# Fitting a minibinder to ribonuclease VapC

The site on bacterial ribonuclease VapC poses a mixed chemical problem: aromatic rings sit among acidic and basic side chains, spread over helices and loops. A binder has to cover the oily patches while leaving polar groups a partner or access to water.

Target sequence: MVALLDVNVLVALFDGAHIHHESAHYWFGRRRDAGWATCPLTENGFVRVISSAAYPGRRTTVSDAIDRLRAFSQSGGHVFWEDSVSLRDAALVDPGRIGGAPRVTNVYLLALALRRGGRLATFDRKISRSAVAGAEARHLALIEP

Starting 63-residue minibinder: MPSPEERRKIIAMSILIVIAGMDVSPEDREIAKAYYEEFSSGEVVPTEEDIAEMSAIVERGRR

Backbone model:
């Protein structure tokens, strides 16, 4: 099952001082041959997060973050998923179950992964799975730190 | 459940793929190539120190 990599997974893979660097590589090293995905939100989010002045570690330039993403996408198993779902789609997303602003993006990413027949890989354990119609535990790959 | 040794093998090879896509110094490129040659057979177990050095190469190559 192809895994959509959340921003926190991408950051952990590319920051050698990240507290989850090794656990991200352990998880990814076992799973990359099954296929992995990015989408516009995760790519933009990765570049913005790791290059931000607020980044808690040593930040990376915007141009280097993009170069790293490009090189990684060419290492094998990568697929790009276009934004093909909307939070407005009542058959897919129940807005009453999202819970709050911090959970909005994770609900979107889970919905995208479900529509693509894949799963969302993340370190974040606070995912409002019940907000996405048909989402089951198998649609989440919760990475152990 | 993989052993700690199998875990380290998996981590090392995954980090080396990231390094392969980076523009690192010629010295770090040679170090990474030596690690890849040593660990790619699966017969040699990376130490924690080996993984720390590979992660340091990632950090030195980040701009």
């Amino acid at each position: 099952m192809v895994a959509l990599l959340d921003v926190n997974v991408l950051v952990a893979l590319f920051d050698g001082a990240h507290i989850h660097h090794e656990s991200a590589h352990y998880w990814f090293g076992r799973r990359r041959d099954a296929g992995w995905a990015t989408c516009p939100l995760t790519e933009n989010g990765f570049v913005r997060v790791i290059s931000s002045a607020a980044y808690p570690g040593r930040r990376t330039t915007v141009s280097d973050a993009i170069d790293r993403l490009r090189a990684f996408s060419q290492s094998g198993g990568h697929v790009f998923w276009e934004d093909s779902v909307s939070l407005r789609d009542a058959a897919l997303v129940d807005p009453g179950r999202i819970g709050g602003a911090p959970r909005v993006t994770n609900v979107y990413l889970l919905a995208l992964a479900l529509r693509r027949g894949g799963r969302l890989a993340t370190f974040d354990r606070k995912i409002s799975r019940s907000a996405v119609a048909g989402a089951e535990a198998r649609h989440l790959a919760l990475i152990e730190p | 459940m993989p052993s700690p040794e199998e875990r380290r093998k998996i981590i090392a090879m995954s980090i080396l793929i990231v390094i392969a896509g980076m523009d690192v110094s010629p010295e770090d490129r040679e170090i990474a190539k030596a690690y890849y040659e040593e660990f790619s057979s699966g017969e040699v177990v990376p130490t924690e120190e080996d993984i720390a050095e590979m992660s340091a190469i990632v950090e030195r190559g980040r701009r």

All structures and binding outcomes here are computed, not measured in a lab. Each step makes one mutation in the working design, the best binder so far.

## The binder's two ends and first helix

Step 1. Is R62Y expected to increase the binder's affinity for the target?

Result: No, a decrease is expected. In the binder's tail, R62 forms a salt bridge with target D15 and hydrogen bonds with target R58 and T60. Tyrosine only grazes target R58 and R68, and losing that polar network probably explains the decline.

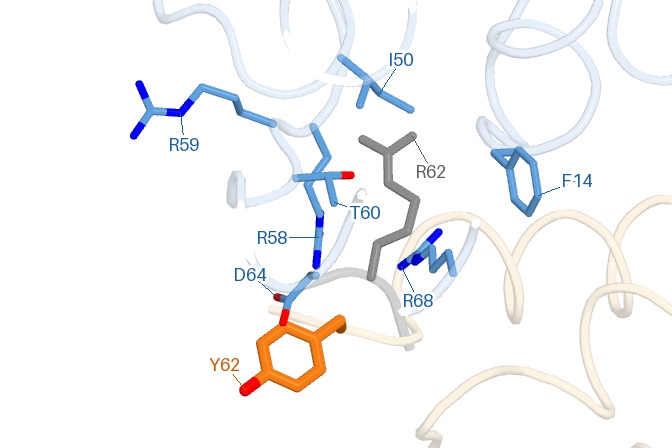
R62Y near target R58, T60 and R68, with the old side chain gray, the new one orange and target residues blue. The close-ups each come from a single predicted structure, whose polar contacts are dashed; some don't hold up in repeat predictions, and the text doesn't count them.

Step 2. Consider S14Y. Does it raise, lower or preserve binding?

Result: It lowers predicted binding sharply. S14, on the binder's first helix, rests against target H25 and hydrogen bonds to it. The variant cannot be placed reliably, perhaps because a ring does not fit where serine does.

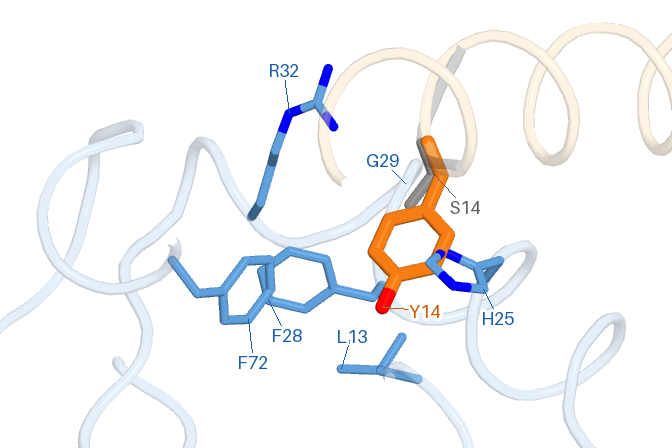
S14Y overlaid on the earlier pose, near target H25, F28 and G29.

Step 3. Were the binder to carry P2D, how would it fare against the working design?

Result: Likely better. Proline in the binder's opening loop lies against target Y26. Aspartate keeps that contact and adds a hydrogen bond to Y26 and a salt bridge with target R30, plausibly the source of the gain. P2D joins the working design.

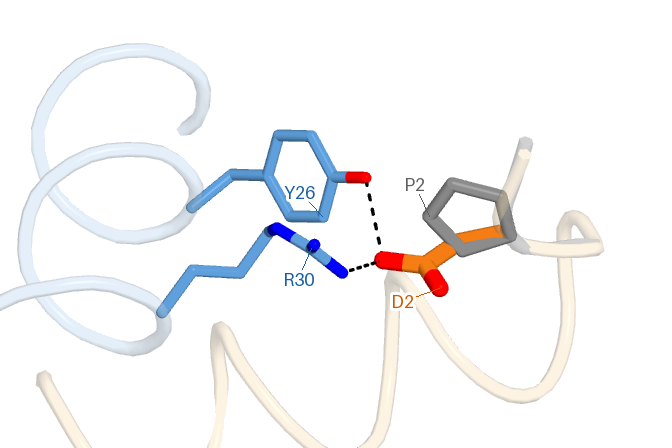
P2D beside target Y26 and R30.

Step 4. Should we expect R62M to boost binding?

Result: No, expect a steep decline. Methionine touches target D15, I50, R58 and R68, but arginine's salt bridge and hydrogen bonds are gone. Nonpolar packing seems a poor substitute here.

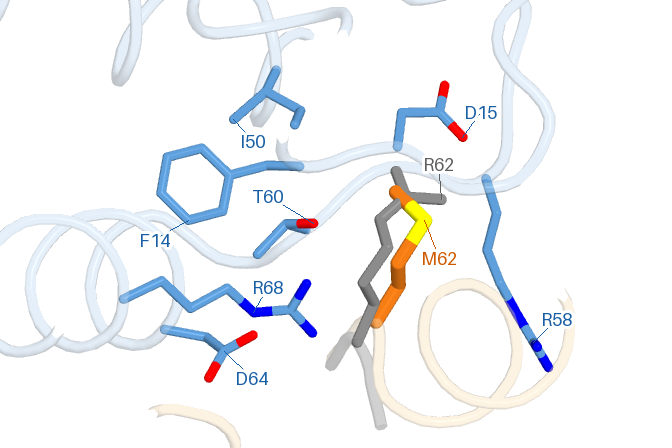
R62M among target D15, I50, R58 and R68.

Step 5. Does D2Y leave affinity intact?

Result: No, predicted affinity drops greatly. Tyrosine leans on target Y26 and R30 without aspartate's hydrogen bond or salt bridge, suggesting that simply covering these residues is not enough.

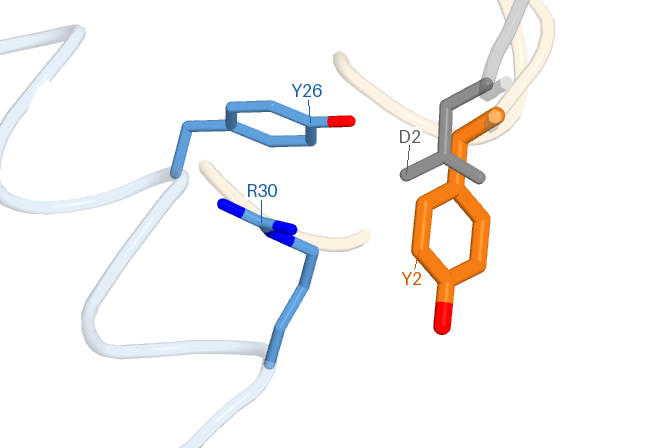
D2Y beside target Y26 and R30.

Step 6. Is R63Y expected to increase affinity?

Result: No, a large decrease is expected. The binder's last residue, R63, makes backbone hydrogen bonds with target T61 and D64, whereas tyrosine merely brushes D64. Binder R62 loses contacts too, so the swap may unseat the tail.

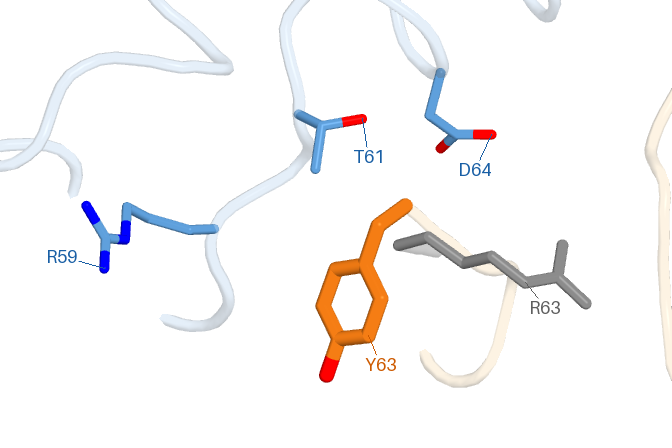
R63Y near target R59, T61 and D64.

Step 7. Consider R62Q. Does it raise, lower or preserve binding?

Result: It lowers modelled binding. Glutamine retains hydrogen bonds with target R58 and T60 and adds one to the backbone of target F14. However, it cannot form the salt bridge, and binder E59 loses its hold on target G16 and A17. Both losses may contribute.

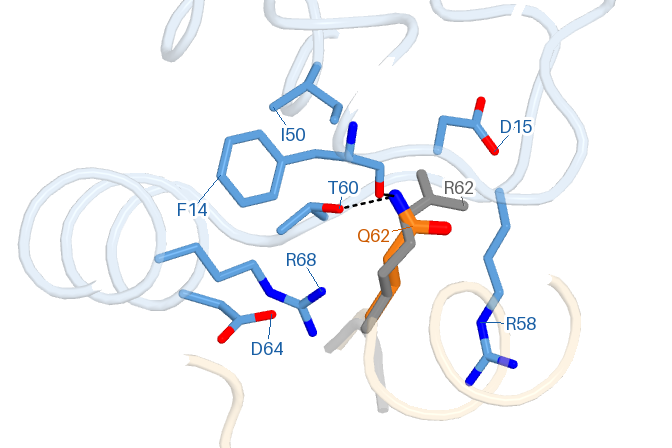
R62Q among target F14, D15, R58 and T60.

## The helices and a connecting loop

Step 8. With E59L, how would the binder compare with the working design?

Result: Likely on par, so E59 stays. This third-helix glutamate hydrogen bonds to the backbone of target G16 and A17 but sits near the negative target D15. Leucine rests on target A17 and R58, and relief from repulsion may offset the lost bonds. Binder R62 also loses its salt bridge, so that bridge alone may not explain arginine's value.

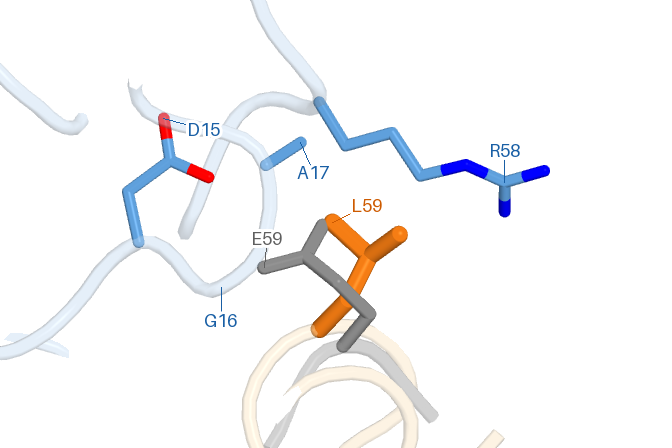
E59L near target D15, G16, A17 and R58.

Step 9. Should we expect R7V to boost binding?

Result: No, expect a severe decline. R7, on the first helix, lies against target Y26, while the valine variant has no dependable modelled placement. A short, branched side chain may miss the ring or weaken the helix.

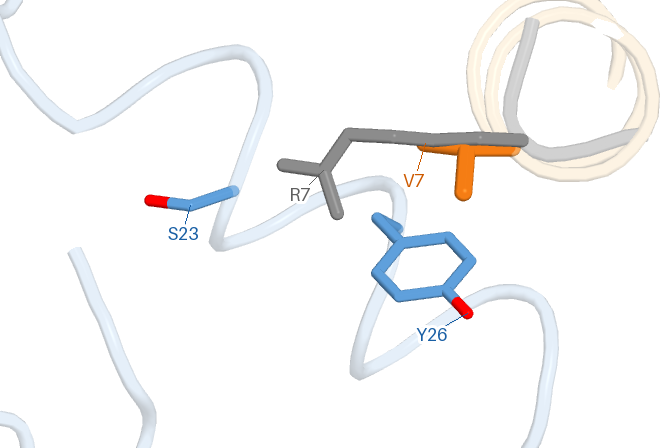
R7V overlaid on the earlier pose, near target S23 and Y26.

Step 10. Does D23N leave affinity intact?

Result: Yes, predicted affinity is intact. In this binder loop, aspartate and asparagine both only skim target R68, so the charge seems to matter little. The working design keeps D23.

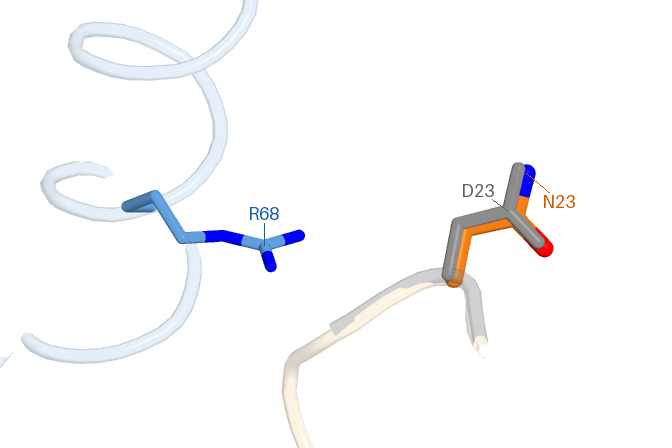
D23N near target R68.

Step 11. Is I31K expected to increase affinity?

Result: Yes, an increase is expected. Neither residue at this second-helix position makes steady contact with the target, and binder E59 loses its hydrogen bond to target A17. The contacts do not explain the gain. I31K is carried forward alongside P2D.

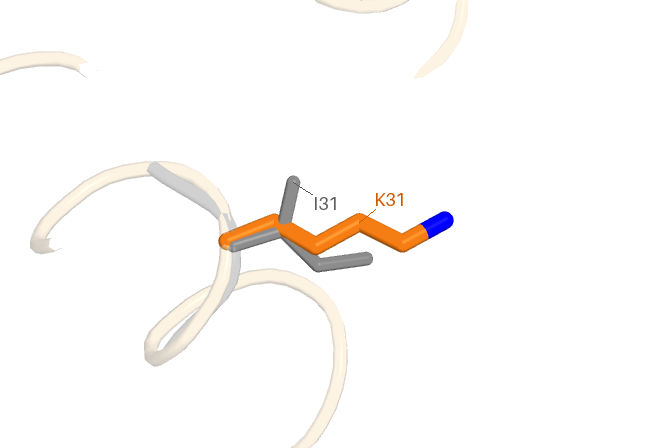
I31K, with no target residue close enough to draw.

## Around the target's H25 and Y26

Step 12. Consider I10D. Does it raise, lower or preserve binding?

Result: It greatly lowers predicted binding. I10, on the first helix, spans target Y26, G29 and R30. Aspartate touches only R30 and forms no salt bridge, so this spot appears to need nonpolar bulk despite the nearby positive charge.

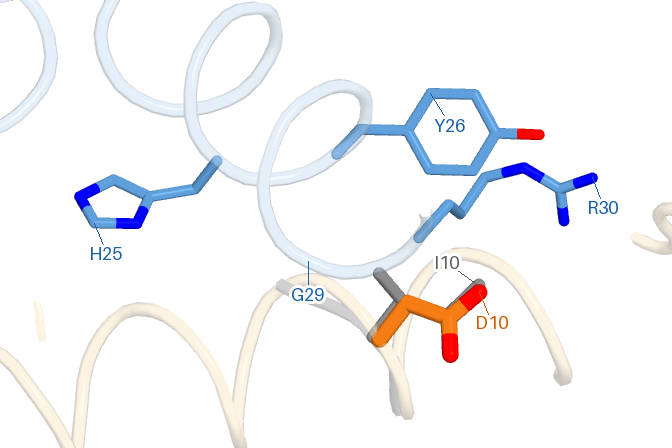
I10D near target Y26, G29 and R30.

Step 13. Were the binder to carry V18I, how would it fare?

Result: Likely level with the working design, which keeps V18. Both side chains nestle against target F14, H25 and F72. This aromatic patch seems to accept an extra carbon on the first helix without rewarding it.

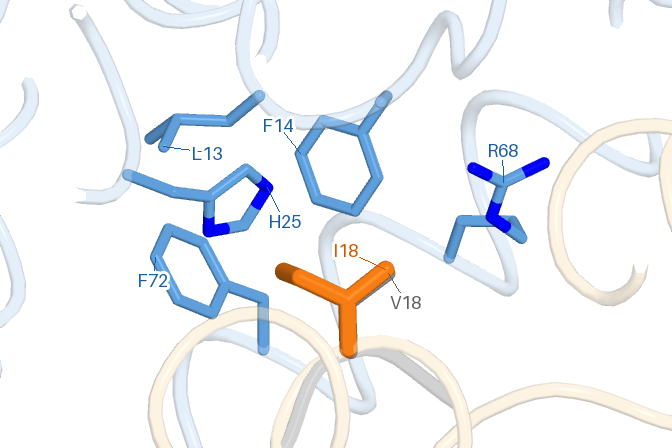
V18I among target F14, H25 and F72.

Step 14. Should we expect I15F to boost binding?

Result: No, expect a large decline. I15, on the first helix, touches target H25, and phenylalanine reaches target H21 as well. Meanwhile, binder S55 loses its hydrogen bond to H21, and binder I51 loses contact with target E22. The ring may be crowding the third helix out of position.

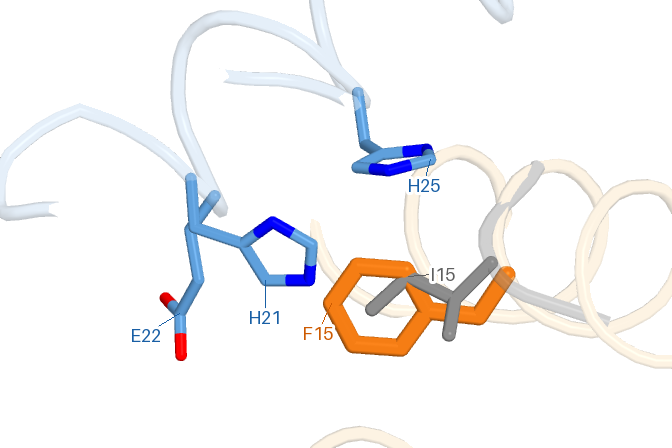
I15F near target H21, E22 and H25.

Step 15. Does D2N leave affinity intact?

Result: No, computed affinity falls steeply. Asparagine resembles aspartate in shape but cannot form the salt bridge with target R30. That points to charge, although the variant's placement is too uncertain to read its contacts.

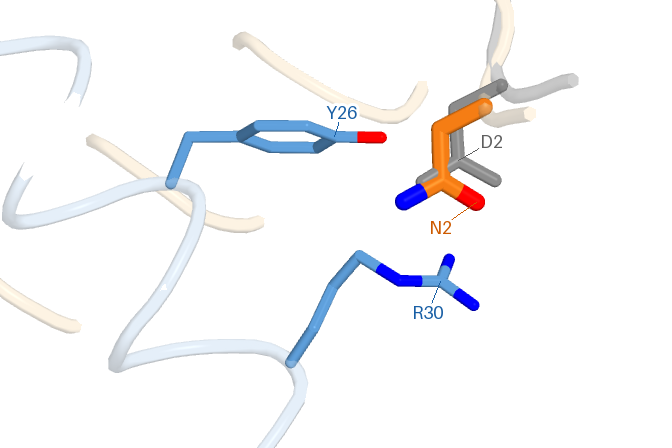
D2N overlaid on the earlier pose, beside target Y26 and R30.

Step 16. Is D2K expected to increase affinity?

Result: No, a large decrease is expected. No trustworthy bound arrangement emerges. Lysine puts a positive charge where aspartate pairs with target R30, plausibly turning attraction into repulsion.

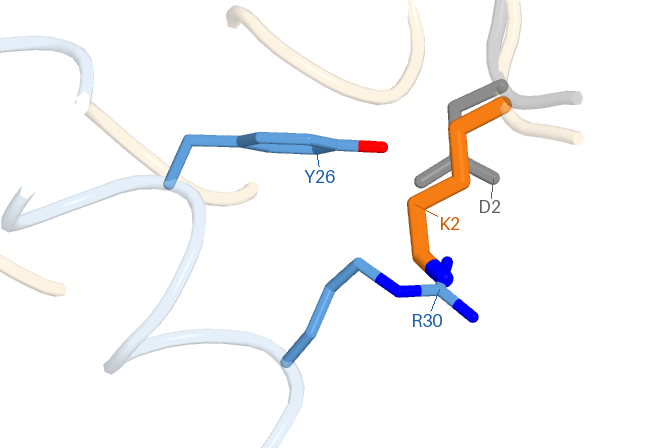
D2K overlaid on the earlier pose, beside target Y26 and R30.

Step 17. Consider I15V. Does it raise, lower or preserve binding?

Result: It preserves predicted binding, and I15 stays. Valine maintains the contact with target H25. Compared with phenylalanine, this suggests that the position tolerates trimming better than added bulk.

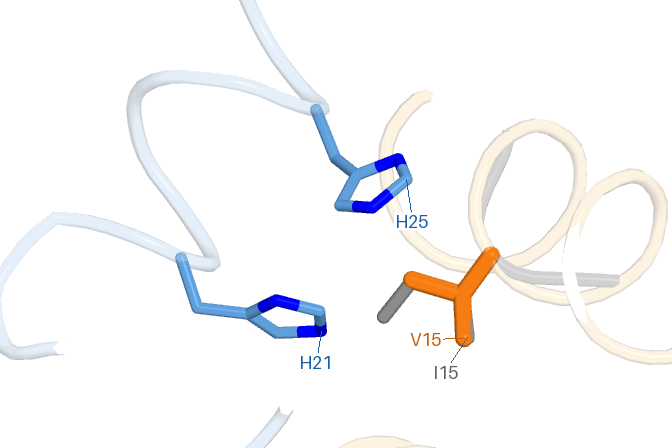
I15V near target H21 and H25.

Step 18. With I11P, how would the binder compare with the working design?

Result: Likely far worse. Binder I11 sits against target E22, H25 and Y26, whereas the variant cannot be positioned with confidence. Proline lacks the backbone hydrogen that helices rely on, so it probably distorts the first helix as well as removing packing.

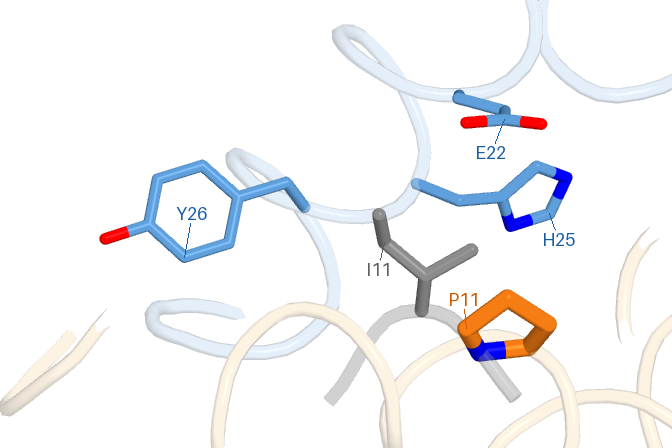
I11P overlaid on the earlier pose, near target E22, H25 and Y26.

Step 19. Does I17A leave affinity intact?

Result: Yes, modelled affinity holds. Isoleucine on the first helix leans on target R32, which alanine hardly reaches, so that contact appears dispensable. The mutation is not carried forward.

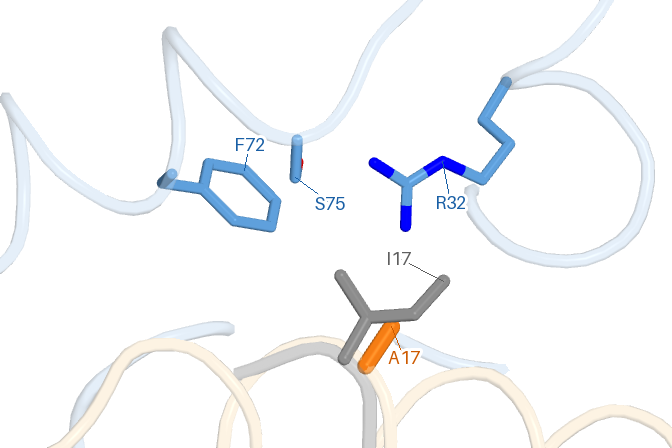
I17A near target R32, F72 and S75.

## The whole interface

The best design carries P2D and I31K and is predicted to bind far better than the starting binder, with a confidently modelled interface.

Final sequence: MDSPEERRKIIAMSILIVIAGMDVSPEDREKAKAYYEEFSSGEVVPTEEDIAEMSAIVERGRR

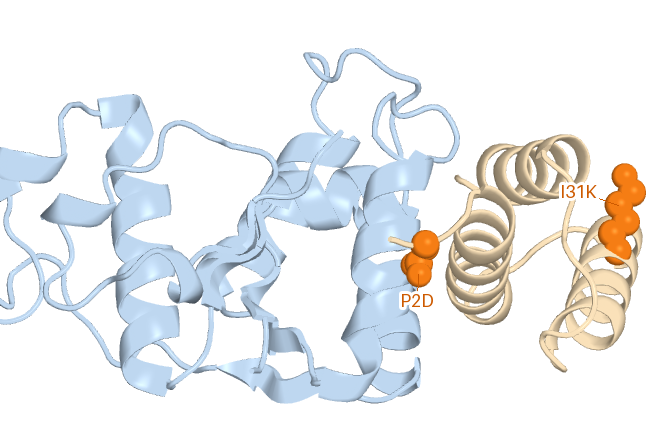
The final complex, with the target pale blue, the binder pale orange and the side chains from P2D and I31K as orange spheres.

The predictions favor a binder with an unbroken first helix laid across target H25 and Y26. That means aliphatic side chains at binder positions 10, 11, 15 and 18, a small hydrogen-bonding residue at 14, and arginine rather than valine at 7. Isoleucine and valine both serve at 15 and 18, and position 17 can shrink to alanine.

At the binder's ends, they favor polar partners: aspartate at 2 for target Y26 and R30, arginine at 62 for target D15, R58 and T60, and arginine at 63, where the backbone meets target T61 and D64. Lysine at binder position 31 is also favored, for unclear reasons.

The changes they disfavor are large rings at binder positions 14, 15 and 63, aspartate at 10, proline at 11, replacing arginine at 62, and giving up the negative charge at 2.